Antibody mutations against the S4 domain-containing protein YaaA

An aspartate in a loop between two strands stood out on the surface of YaaA, an S4 domain-containing protein from the Terrabacteria group. In the starting antibody Fv, heavy chain (HC) side chains converged on it, while the light chain (LC) lay along the target's final strand and a neighboring helix. Every structure and outcome described here was computed, and none rests on a binding measurement.

Target sequence: MEKITTEYITLQQFLKFSGIAQTGGEAKIFVKEKEIYVNDEKENRRGRKLYPGDKVKVDGKTFEVL

Starting Fv: VH: QVQLQESGPGLVKPSQTLSLTCTVSGYSITSYYVWNWIRQHPGKGLEWIGYINRRGSTKYNPSLKSRVTISRDTSKNQFSLKLSSVTAADTAVYYCARNTLRSWYWGQGTLVTVSS VL: DVVMTQSPLSLPVTLGQPASISCRSSQSFLNGYVAALVEWFQQRPGQSPRLLIYGTSSRASGVPDRFSGSGSGTDFTLKISRVEAEDVGVYYCYQSLQTPFTFGQGTKLEIK

The two are predicted to dock like this:
């Protein structure tokens, strides 16, 4: 139910909000298993902070954080 | 300098398996990125076939899923496409490509003709 | 599948004049947190595709500033402020929101 109430979301939250992961457990696994880039930098930390305007690529899928 | 080069037979008979290899230089296929196969049909546009990532995980276009396999040989820094049971509709220029957020590297493309 | 529909499919342009290419996606994954982005590619005659625009509006390295991209939701646009002879080719928009990843049909830009 709760949406973004802060100036950022974590990478783990992003994977759920984008629909890439269906559960928190999936998101935790996917952070390590998928090819993830934030602003073209490799990322594998589930707590990585993502701010509005950040661009995320996950196994070829490209998104912008709003 | 990263370079990608497709190789394989230019002519394949119907019902056989199309087999292509992408040789990568200037970068290791096990380090980063998603490694794609994309094709371009005569007089038509581009079609994404699938990818393999650095861990060997694959994803395929559902329209080709039962016929396509993408694999890799890390010792040769190569990744490969096999497309089984080909027909004339599979005639196309085949590209391998690597992409990041800001950049794409494409091979030159290789024409594969499916004909008796 | 996400269908990317380009317009026009053929674009004759006088040298030095602006050109505009539209791309519409059949889906938008806009929610309160994320938005899908579009890439634009140029394919000159006899060459492999080349990335022009990534992230809907950012120019790739080495791309002249006469190229610009914009859009959101389902409607995206590539503009060339002043067409030059070297701009002849086919332009494709591309979505990577969900698999299968898909390209628009292509817009052939020609000098008239």
């Amino acid at each position: 139910m709760e949406k973004i109430t802060t100036e950022y979301i974590t990478l783990q939250q992003f994977l759920k909000f984008s629909g890439i992961a269906q559960t928190g457990g999936e998101a935790k696994i996917f952070v390590k298993e998928k090819e993830i880039y934030v602003n073209d930098e490799k990322e594998n930390r589930r707590g990585r902070k993502l701010y509005p305007g950040d661009k995320v690529k996950v196994d070829g899928k490209t998104f912008e954080v709003l | 300098q990263v370079q990608l080069q497709e190789s394989g037979p230019g002519l394949v008979k119907p019902s056989q398996t199309l087999s292509l290899t992408c040789t990568v230089s200037g970068y290791s296929i096990t380090s980063y990125y998603v490694w794609n196969w994309i094709r371009q049909h005569p007089g038509k546009g581009l079609e994404w076939i699938g990818y393999i990532n650095r861990r060997g995980s694959t994803k395929y276009n559902p329209s080709l899923k039962s016929r396509v396999t993408i694999s890799r040989d890390t010792s040769k820094n190569q990744f490969s496409l096999k497309l089984s049971s080909v027909t004339a509709a599979d005639t196309a220029v085949y590209y391998c490509a690597r992409n990041t957020l800001r950049s794409w590297y494409w091979g030159q493309g290789t024409l594969v003709t499916v004909s008796s | 599948d996400v269908v990317m529909t380009q317009s026009p499919l053929s674009l004759p342009v006088t040298l030095g004049q602006p050109a505009s290419i539209s791309c519409r996606s059949s889906q938008s994954f806009l929610n309160g947190y994320v938005a899908a982005l579009v890439e634009w590619f140029q394919q000159r005659p006899g060459q492999s595709p080349r990335l022009l625009i990534y992230g809907t509006s950012s120019r790739a390295s080495g791309v002249p500033d006469r190229f610009s991209g914009s859009g959101s939701g389902t409607d995206f646009t590539l503009k060339i402020s002043r067409v030059e002879a070297e701009d002849v080719g086919v332009y494709y928009c591309y979505q990577s929101l969900q698999t299968p990843f898909t390209f628009g049909q292509g817009t052939k830009l020609e000098i008239k």

Numbering is sequential along each chain. Antibody residues carry HC or LC, and residues without a prefix belong to the target. The aspartate was D59. Each trial was built on, and compared with, the best design up to that point, called the parent sequence.

Trial 1. HC Y32->H, HC T100->I and LC S96->R together underperformed in silico. In the parent sequence, HC Y32 of CDR-H1 rested on Y37 and K42, HC T100 of CDR-H3 hydrogen bonded to D40, and LC S96 of CDR-L3 hydrogen bonded to G60 and T62. Isoleucine has no hydroxyl to offer D40, and arginine may have been too long for the serine's place. The variant could not be positioned reliably, so these remained inferences.

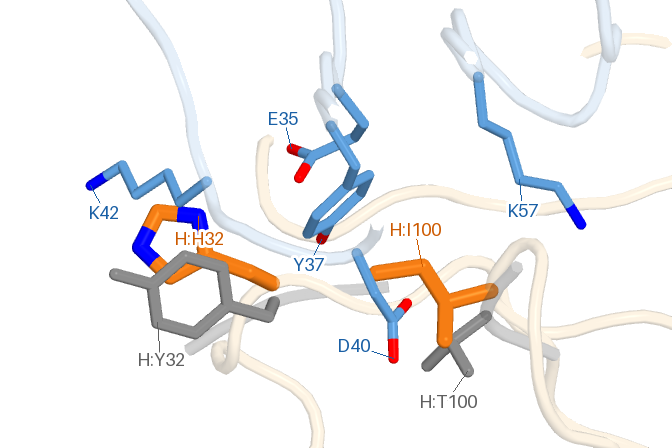
HC Y32->H and HC T100->I laid onto the parent pose near Y37, D40, K42 and K57, with old side chains gray, new ones orange and target residues blue. Only one of the repeated predictions is pictured each time, with dashes for its possible hydrogen bonds; the description keeps to bonds found in a majority of the models.

Trial 2. Pairing HC T100->I with LC S96->N also gave a design predicted to bind worse, again with no dependable pose. Asparagine is polar, but it need not reproduce the short-range bonds of serine to the G60 and T62 backbone. Since both trials so far shared the isoleucine, losing the hydroxyl near D40 was an equally plausible cause.

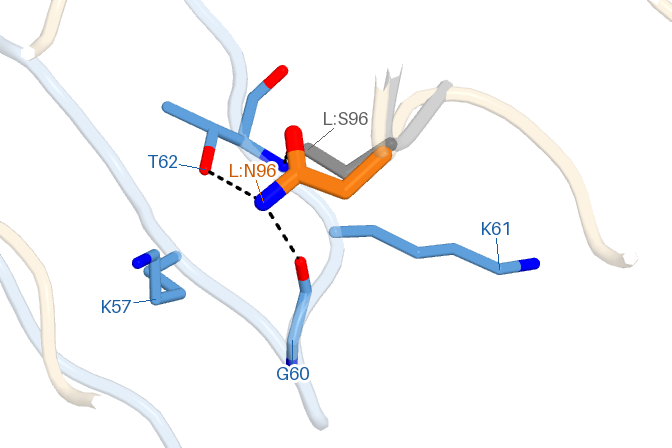
LC S96->N beside target K57, G60, K61 and T62.

Trial 3. The variant carrying HC N99->E and LC Y33->L underperformed in silico. HC N99 in CDR-H3 had only grazed K57, whereas LC Y33 in CDR-L1 had lain against K3 and F17 and paired its backbone with L66. Leucine may have covered that surface less well. A glutamate near K57 looked chemically reasonable, but the placement was too uncertain to show whether the charges met.

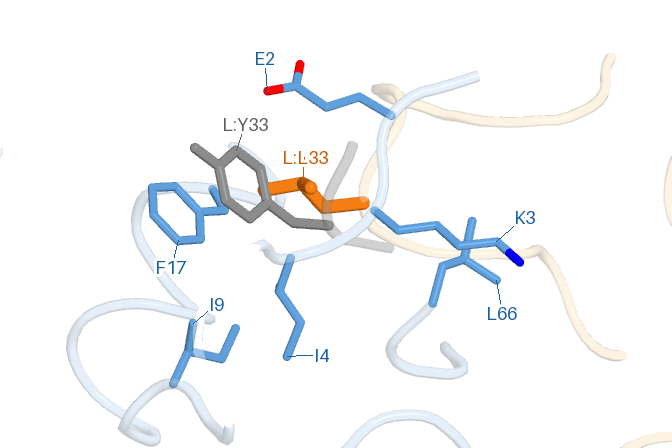
LC Y33->L among target K3, I4, F17 and L66.

Trial 4. LC G32->R with LC V34->I left predicted binding essentially unchanged. The glycine had scarcely reached I4 and L66, and the arginine formed a salt bridge with E2. Isoleucine kept the valine's contacts with F14, S18 and F63 and added F17. Both CDR-L1 positions evidently had room for more, but the extra contacts brought no clear benefit, and the parent sequence was retained.

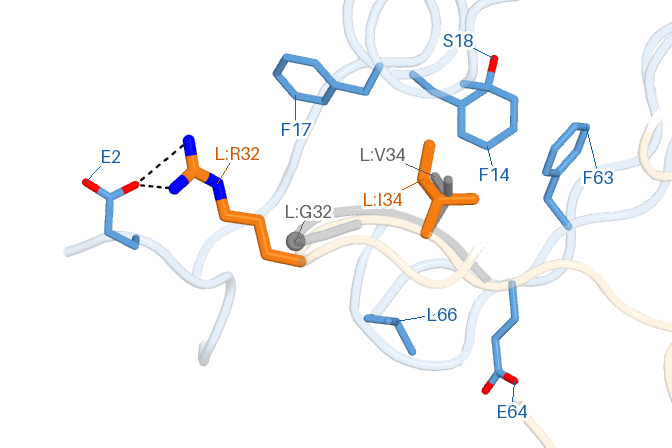
LC V34->I and LC G32->R with target E2, F14, F17, S18 and F63.

Trial 5. With HC N99->S and LC L37->D, the Fv was predicted to bind worse. LC L37, in CDR-L1, had sat across K55, T62, F63 and E64. Aspartate would remove that greasy contact and put a negative charge near E64, which seemed more costly than shortening the lightly engaged HC N99. No trustworthy pose emerged to confirm this.

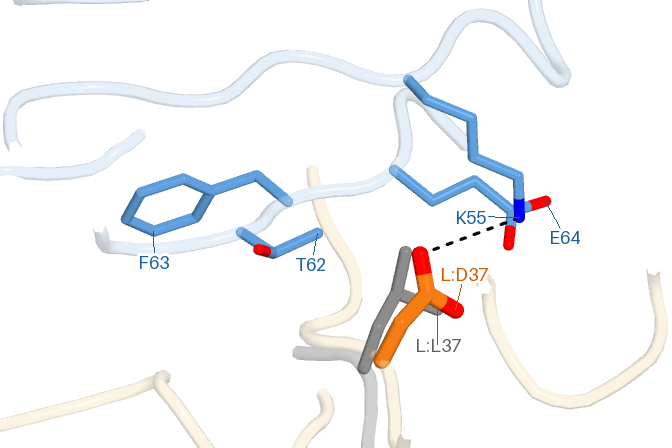
LC L37->D facing target K55, T62, F63 and E64.

Trial 6. HC Y51->S and LC V34->F performed about as well as the parent sequence in silico and were not kept. In CDR-H2, the tyrosine had pressed against D59 and hydrogen bonded to its backbone, while serine made no consistent contact. The phenylalanine reached deeper into the hydrophobic patch, adding I9, F17 and V65 to the valine's partners. A gain on the LC may have offset a loss on the HC, although neither was tested alone.

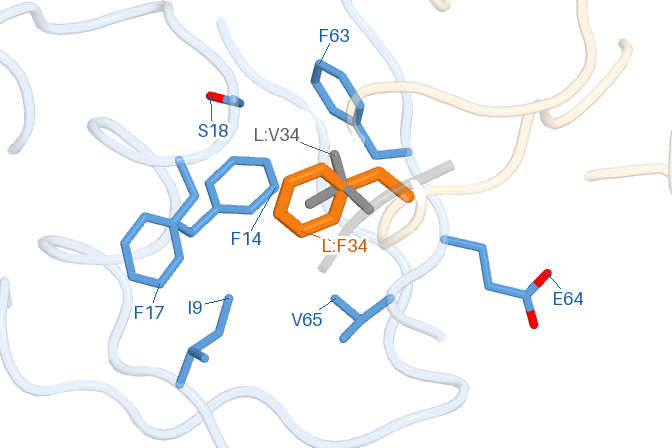
LC V34->F among target I9, F14, F17, S18, F63 and V65.

Trial 7. Combining HC N53->R with LC V34->N produced a design predicted to bind far worse. HC N53 in CDR-H2 had touched E35 and hydrogen bonded to D59, an acidic setting that should suit arginine. The likelier liability was a polar amide facing F14 and F63, where valine, isoleucine and phenylalanine had all been accommodated. The model gave no settled arrangement in which to check.

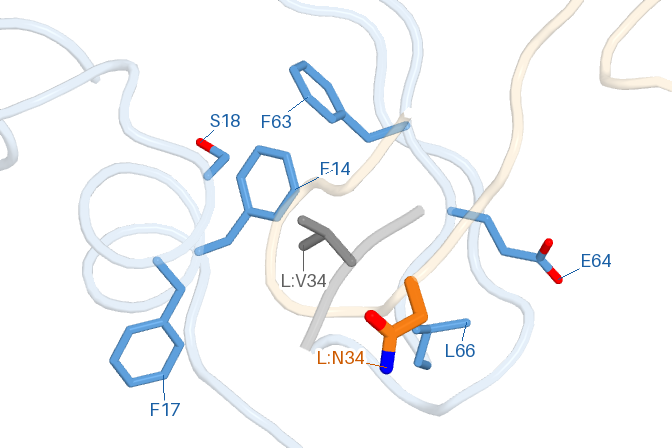
LC V34->N laid onto the parent pose near target F14, F17, S18 and F63.

Trial 8. HC Y33->G, HC T100->Y and LC Y33->E underperformed in silico as a set. HC Y33 had bonded to Y37 through its backbone, which glycine could still do, though with a floppier CDR-H1. Tyrosine put a bulky ring where threonine had bonded to D40, and glutamate replaced the ring lying on F17 with a charge. With the binding mode unresolved, any of these could have been responsible.

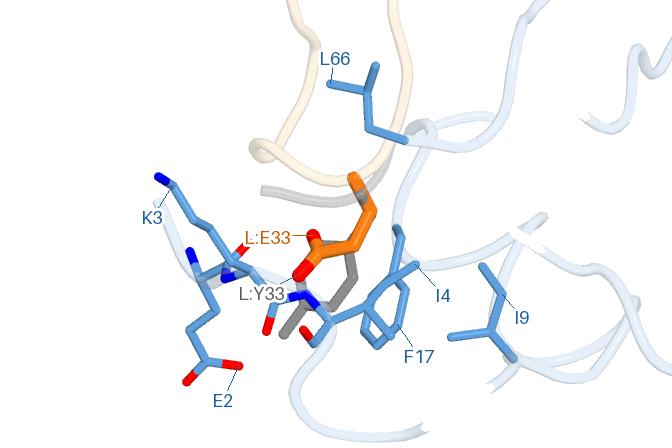
LC Y33->E near target K3, I4, F17 and L66.

Trial 9. HC N53->R, this time with LC L97->K, outperformed the parent sequence in silico by a wide margin. The arginine stayed against E35, formed salt bridges with E33 and D59, and hydrogen bonded to the E33 backbone. In CDR-L3, lysine lay on F63 as leucine had. Elsewhere, HC R102 gained a salt bridge with D40, LC V34 shifted from F63 to F17, and LC A36 met F63. A long cation among acidic residues was the most obvious explanation, though the lysine may have contributed. The result also cast more suspicion on LC V34->N in trial 7. Both mutations were carried forward.

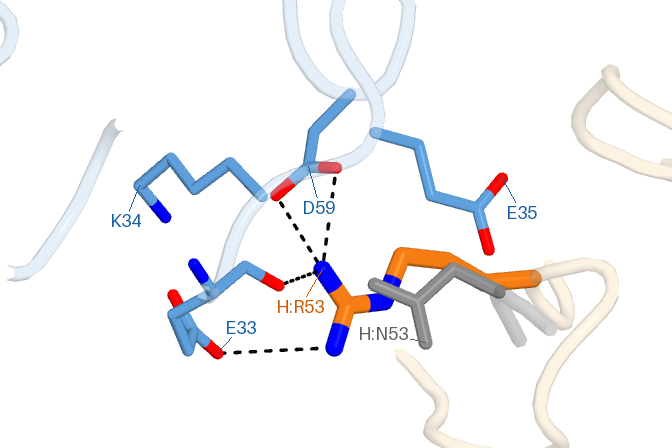
HC N53->R with target E33, K34, E35 and D59.

Trial 10. LC S96->T and the reversion LC K97->L were predicted to bind far worse than the new parent sequence. Threonine touched K61 and still bonded to the T62 backbone, but the serine's main-chain pairing with T62 was gone. Leucine only brushed K61 and F63, and HC R53 lost its bridge to E33. A branched side chain may have disturbed the fit against the strand, or the lysine may have mattered more than its modest contact suggested.

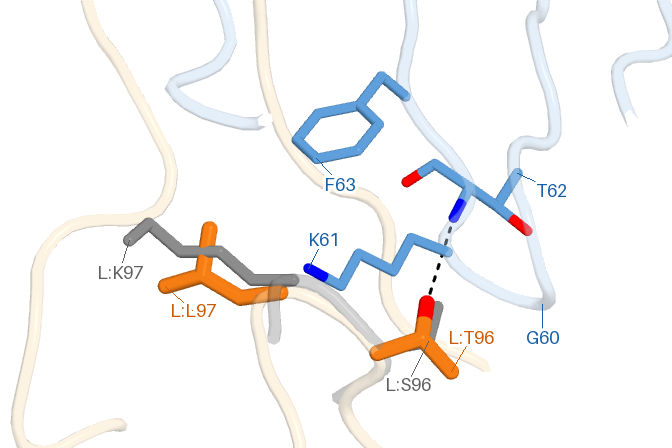
LC S96->T and LC K97->L along target G60, K61, T62 and F63.

Trial 11. HC L101->F plus LC A36->S underperformed heavily in silico. At the CDR-H3 tip, leucine had nestled against N39 and K55 with its backbone bonded to D40. Phenylalanine lay on D40, K55 and K57 without that bond, and the neighboring HC R102 lost its salt bridge with D40. Serine made only a glancing contact with F63, where alanine had packed. The ring probably displaced the loop tip, and the hydroxyl may have been a poor match for an aromatic surface.

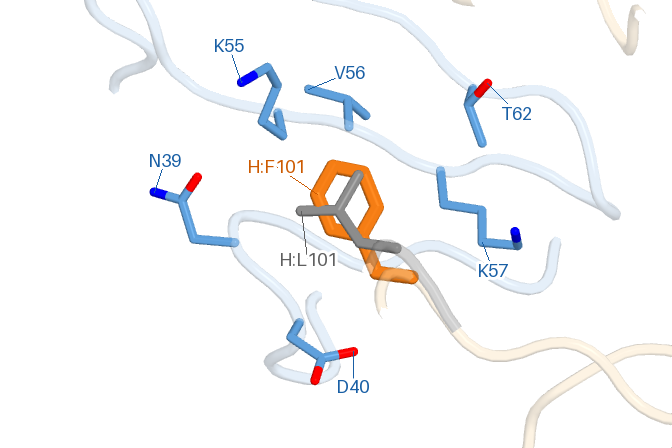
HC L101->F near target N39, D40, K55 and K57.

Trial 12. Predicted binding was far worse after HC Y32->F and LC A35->P, and the complex could not be modelled with confidence. Phenylalanine retained the ring that had rested on Y37 and K42, so it looked the milder mutation. LC A35 had paired its backbone with E64 and touched L66. Proline lacks an amide hydrogen and restricts the main chain, so it probably disrupted this pairing of CDR-L1 with the target's final strand.

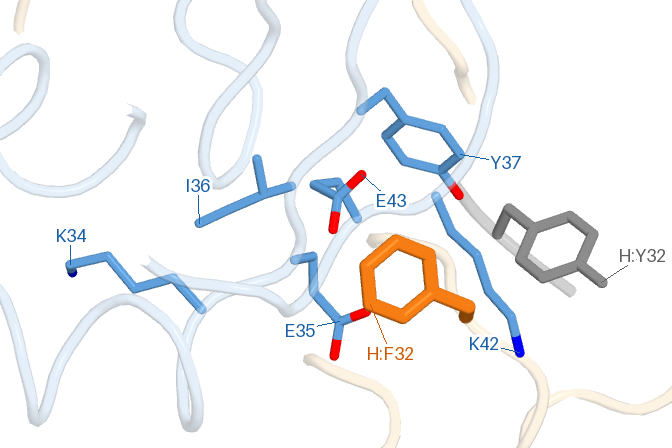
HC Y32->F beside target E35, Y37 and K42.

Trial 13. HC R102->Y and LC L37->Y underperformed by a large margin in silico. HC Y102 lay against N39 and D40 but could not replace the arginine's salt bridge. LC Y37 still touched K55, T62 and F63, yet lost the leucine's contact with E64 and its backbone bond to T62. LC S96 also lost a bond to T62, and HC R53 its bridge to E33. Contacts gained elsewhere did not compensate, suggesting that charge pairing and a close fit to the strand were worth more than aromatic bulk here.

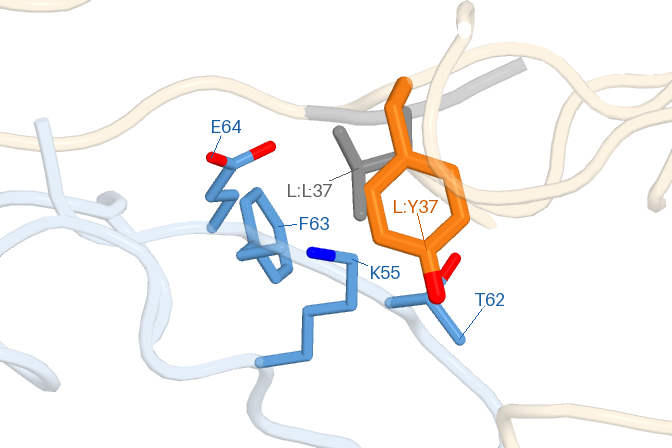
LC L37->Y against target K55, T62, F63 and E64.

Trial 14. The design with HC N99->D, LC G32->Y and LC Y33->M was predicted to bind better. Aspartate turned a marginal contact with K57 into a salt bridge. LC Y32 covered E2 and F17, which the glycine had not reached. LC M33 kept the contact with F17 and the backbone bond to L66, while adding packing on K3 and I4 and a backbone bond to E2. The flexible methionine seemed to fit between the target's two ends, with the ring moving one position along. LC K97 no longer lay on F63. No single mutation could be credited, and all three entered the parent sequence.

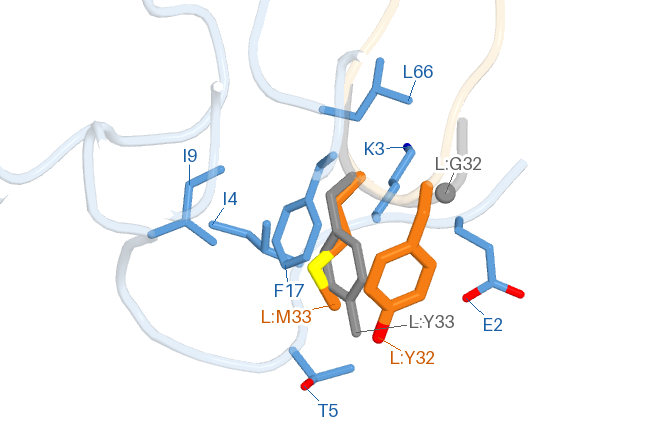
LC Y33->M and LC G32->Y with target E2, K3, I4, F17 and L66.

Trial 15. HC Y51->H, LC Y32->F and LC L37->G together were predicted to bind far worse, with no convincing pose. Histidine might have fallen short of the D59 backbone, and phenylalanine removed only a hydroxyl from the ring on E2 and F17. Glycine was the most drastic change, stripping away the side chain that covered K55 and T62 through E64, and probably loosening the backbone paired with T62.

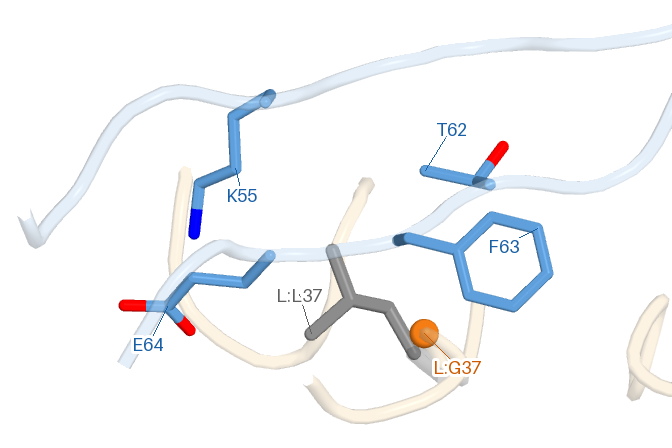
LC L37->G opposite target K55, T62, F63 and E64.

Trial 16. HC Y32->A with HC Y51->W outperformed the parent sequence in silico, and both were kept. Alanine still touched Y37 but gave up K42, while the adjacent HC Y33 gained a backbone bond to E35. Tryptophan preserved both the packing on D59 and the hydrogen bond to its backbone, although HC R53 no longer packed on D59 and HC R54 lost a backbone bond to E35. A smaller residue may have let CDR-H1 settle closer, or the indole may have fitted better, but the contacts did not clearly explain the gain.

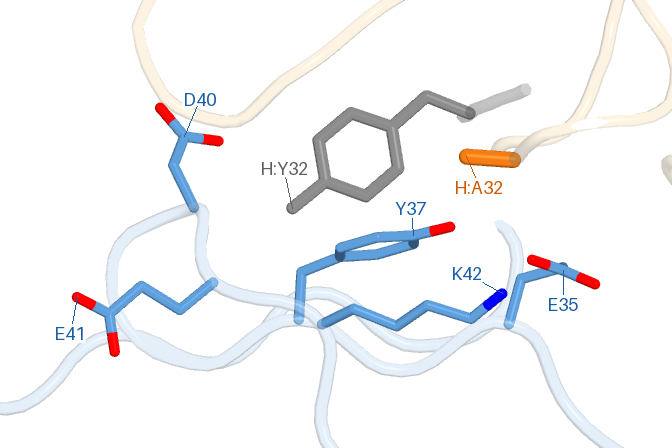
HC Y32->A near target E35, Y37 and K42.

The design from trial 16 was the best overall, with a confidently modelled interface, and was predicted to bind far better than the start. It carried HC Y32->A, HC Y51->W, HC N53->R and HC N99->D, together with LC G32->Y, LC Y33->M and LC L97->K.

Final Fv: VH: QVQLQESGPGLVKPSQTLSLTCTVSGYSITSAYVWNWIRQHPGKGLEWIGWIRRRGSTKYNPSLKSRVTISRDTSKNQFSLKLSSVTAADTAVYYCARDTLRSWYWGQGTLVTVSS VL: DVVMTQSPLSLPVTLGQPASISCRSSQSFLNYMVAALVEWFQQRPGQSPRLLIYGTSSRASGVPDRFSGSGSGTDFTLKISRVEAEDVGVYYCYQSKQTPFTFGQGTKLEIK

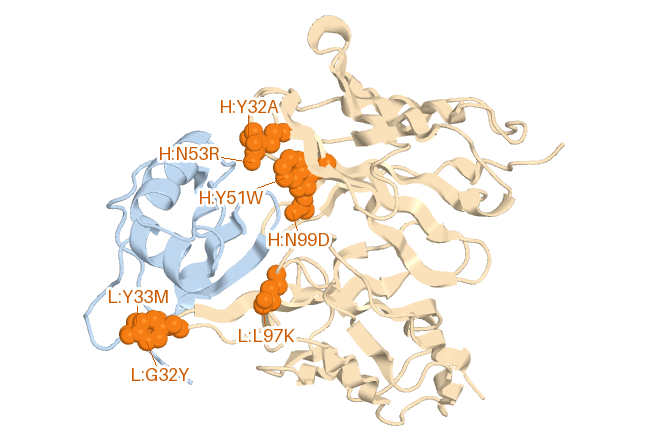
The final complex, with the target pale blue, the Fv pale orange and side chains that differ from the start shown as orange spheres.

Taken together, the predictions favored matched charges on the HC: arginines at HC 53 and HC 54 for D59 and E35, arginine at HC 102 for D40, and aspartate at HC 99 for K57. They also favored a large aromatic hydrogen-bond donor at HC 51 beside D59 and leucine at HC 101, while alanine sufficed at HC 32.

On the LC, they favored hydrophobic cover for F14, F17 and F63, with tyrosine at LC 32, methionine at LC 33, a nonpolar residue at LC 34 and alanine at LC 36. Bonds to the backbone of the target's final strand and tail ran through LC M33, LC A35, LC L37 and LC S96. Lysine at LC 97 accompanied the largest gain, though its role stayed unclear.

The choices to avoid appeared to be proline at LC 35, a polar residue at LC 34, aromatic rings at HC 101 or HC 102, and replacements for LC L37, LC S96 or HC T100. Every one was tested alongside other mutations, so each remained an inference from the predictions.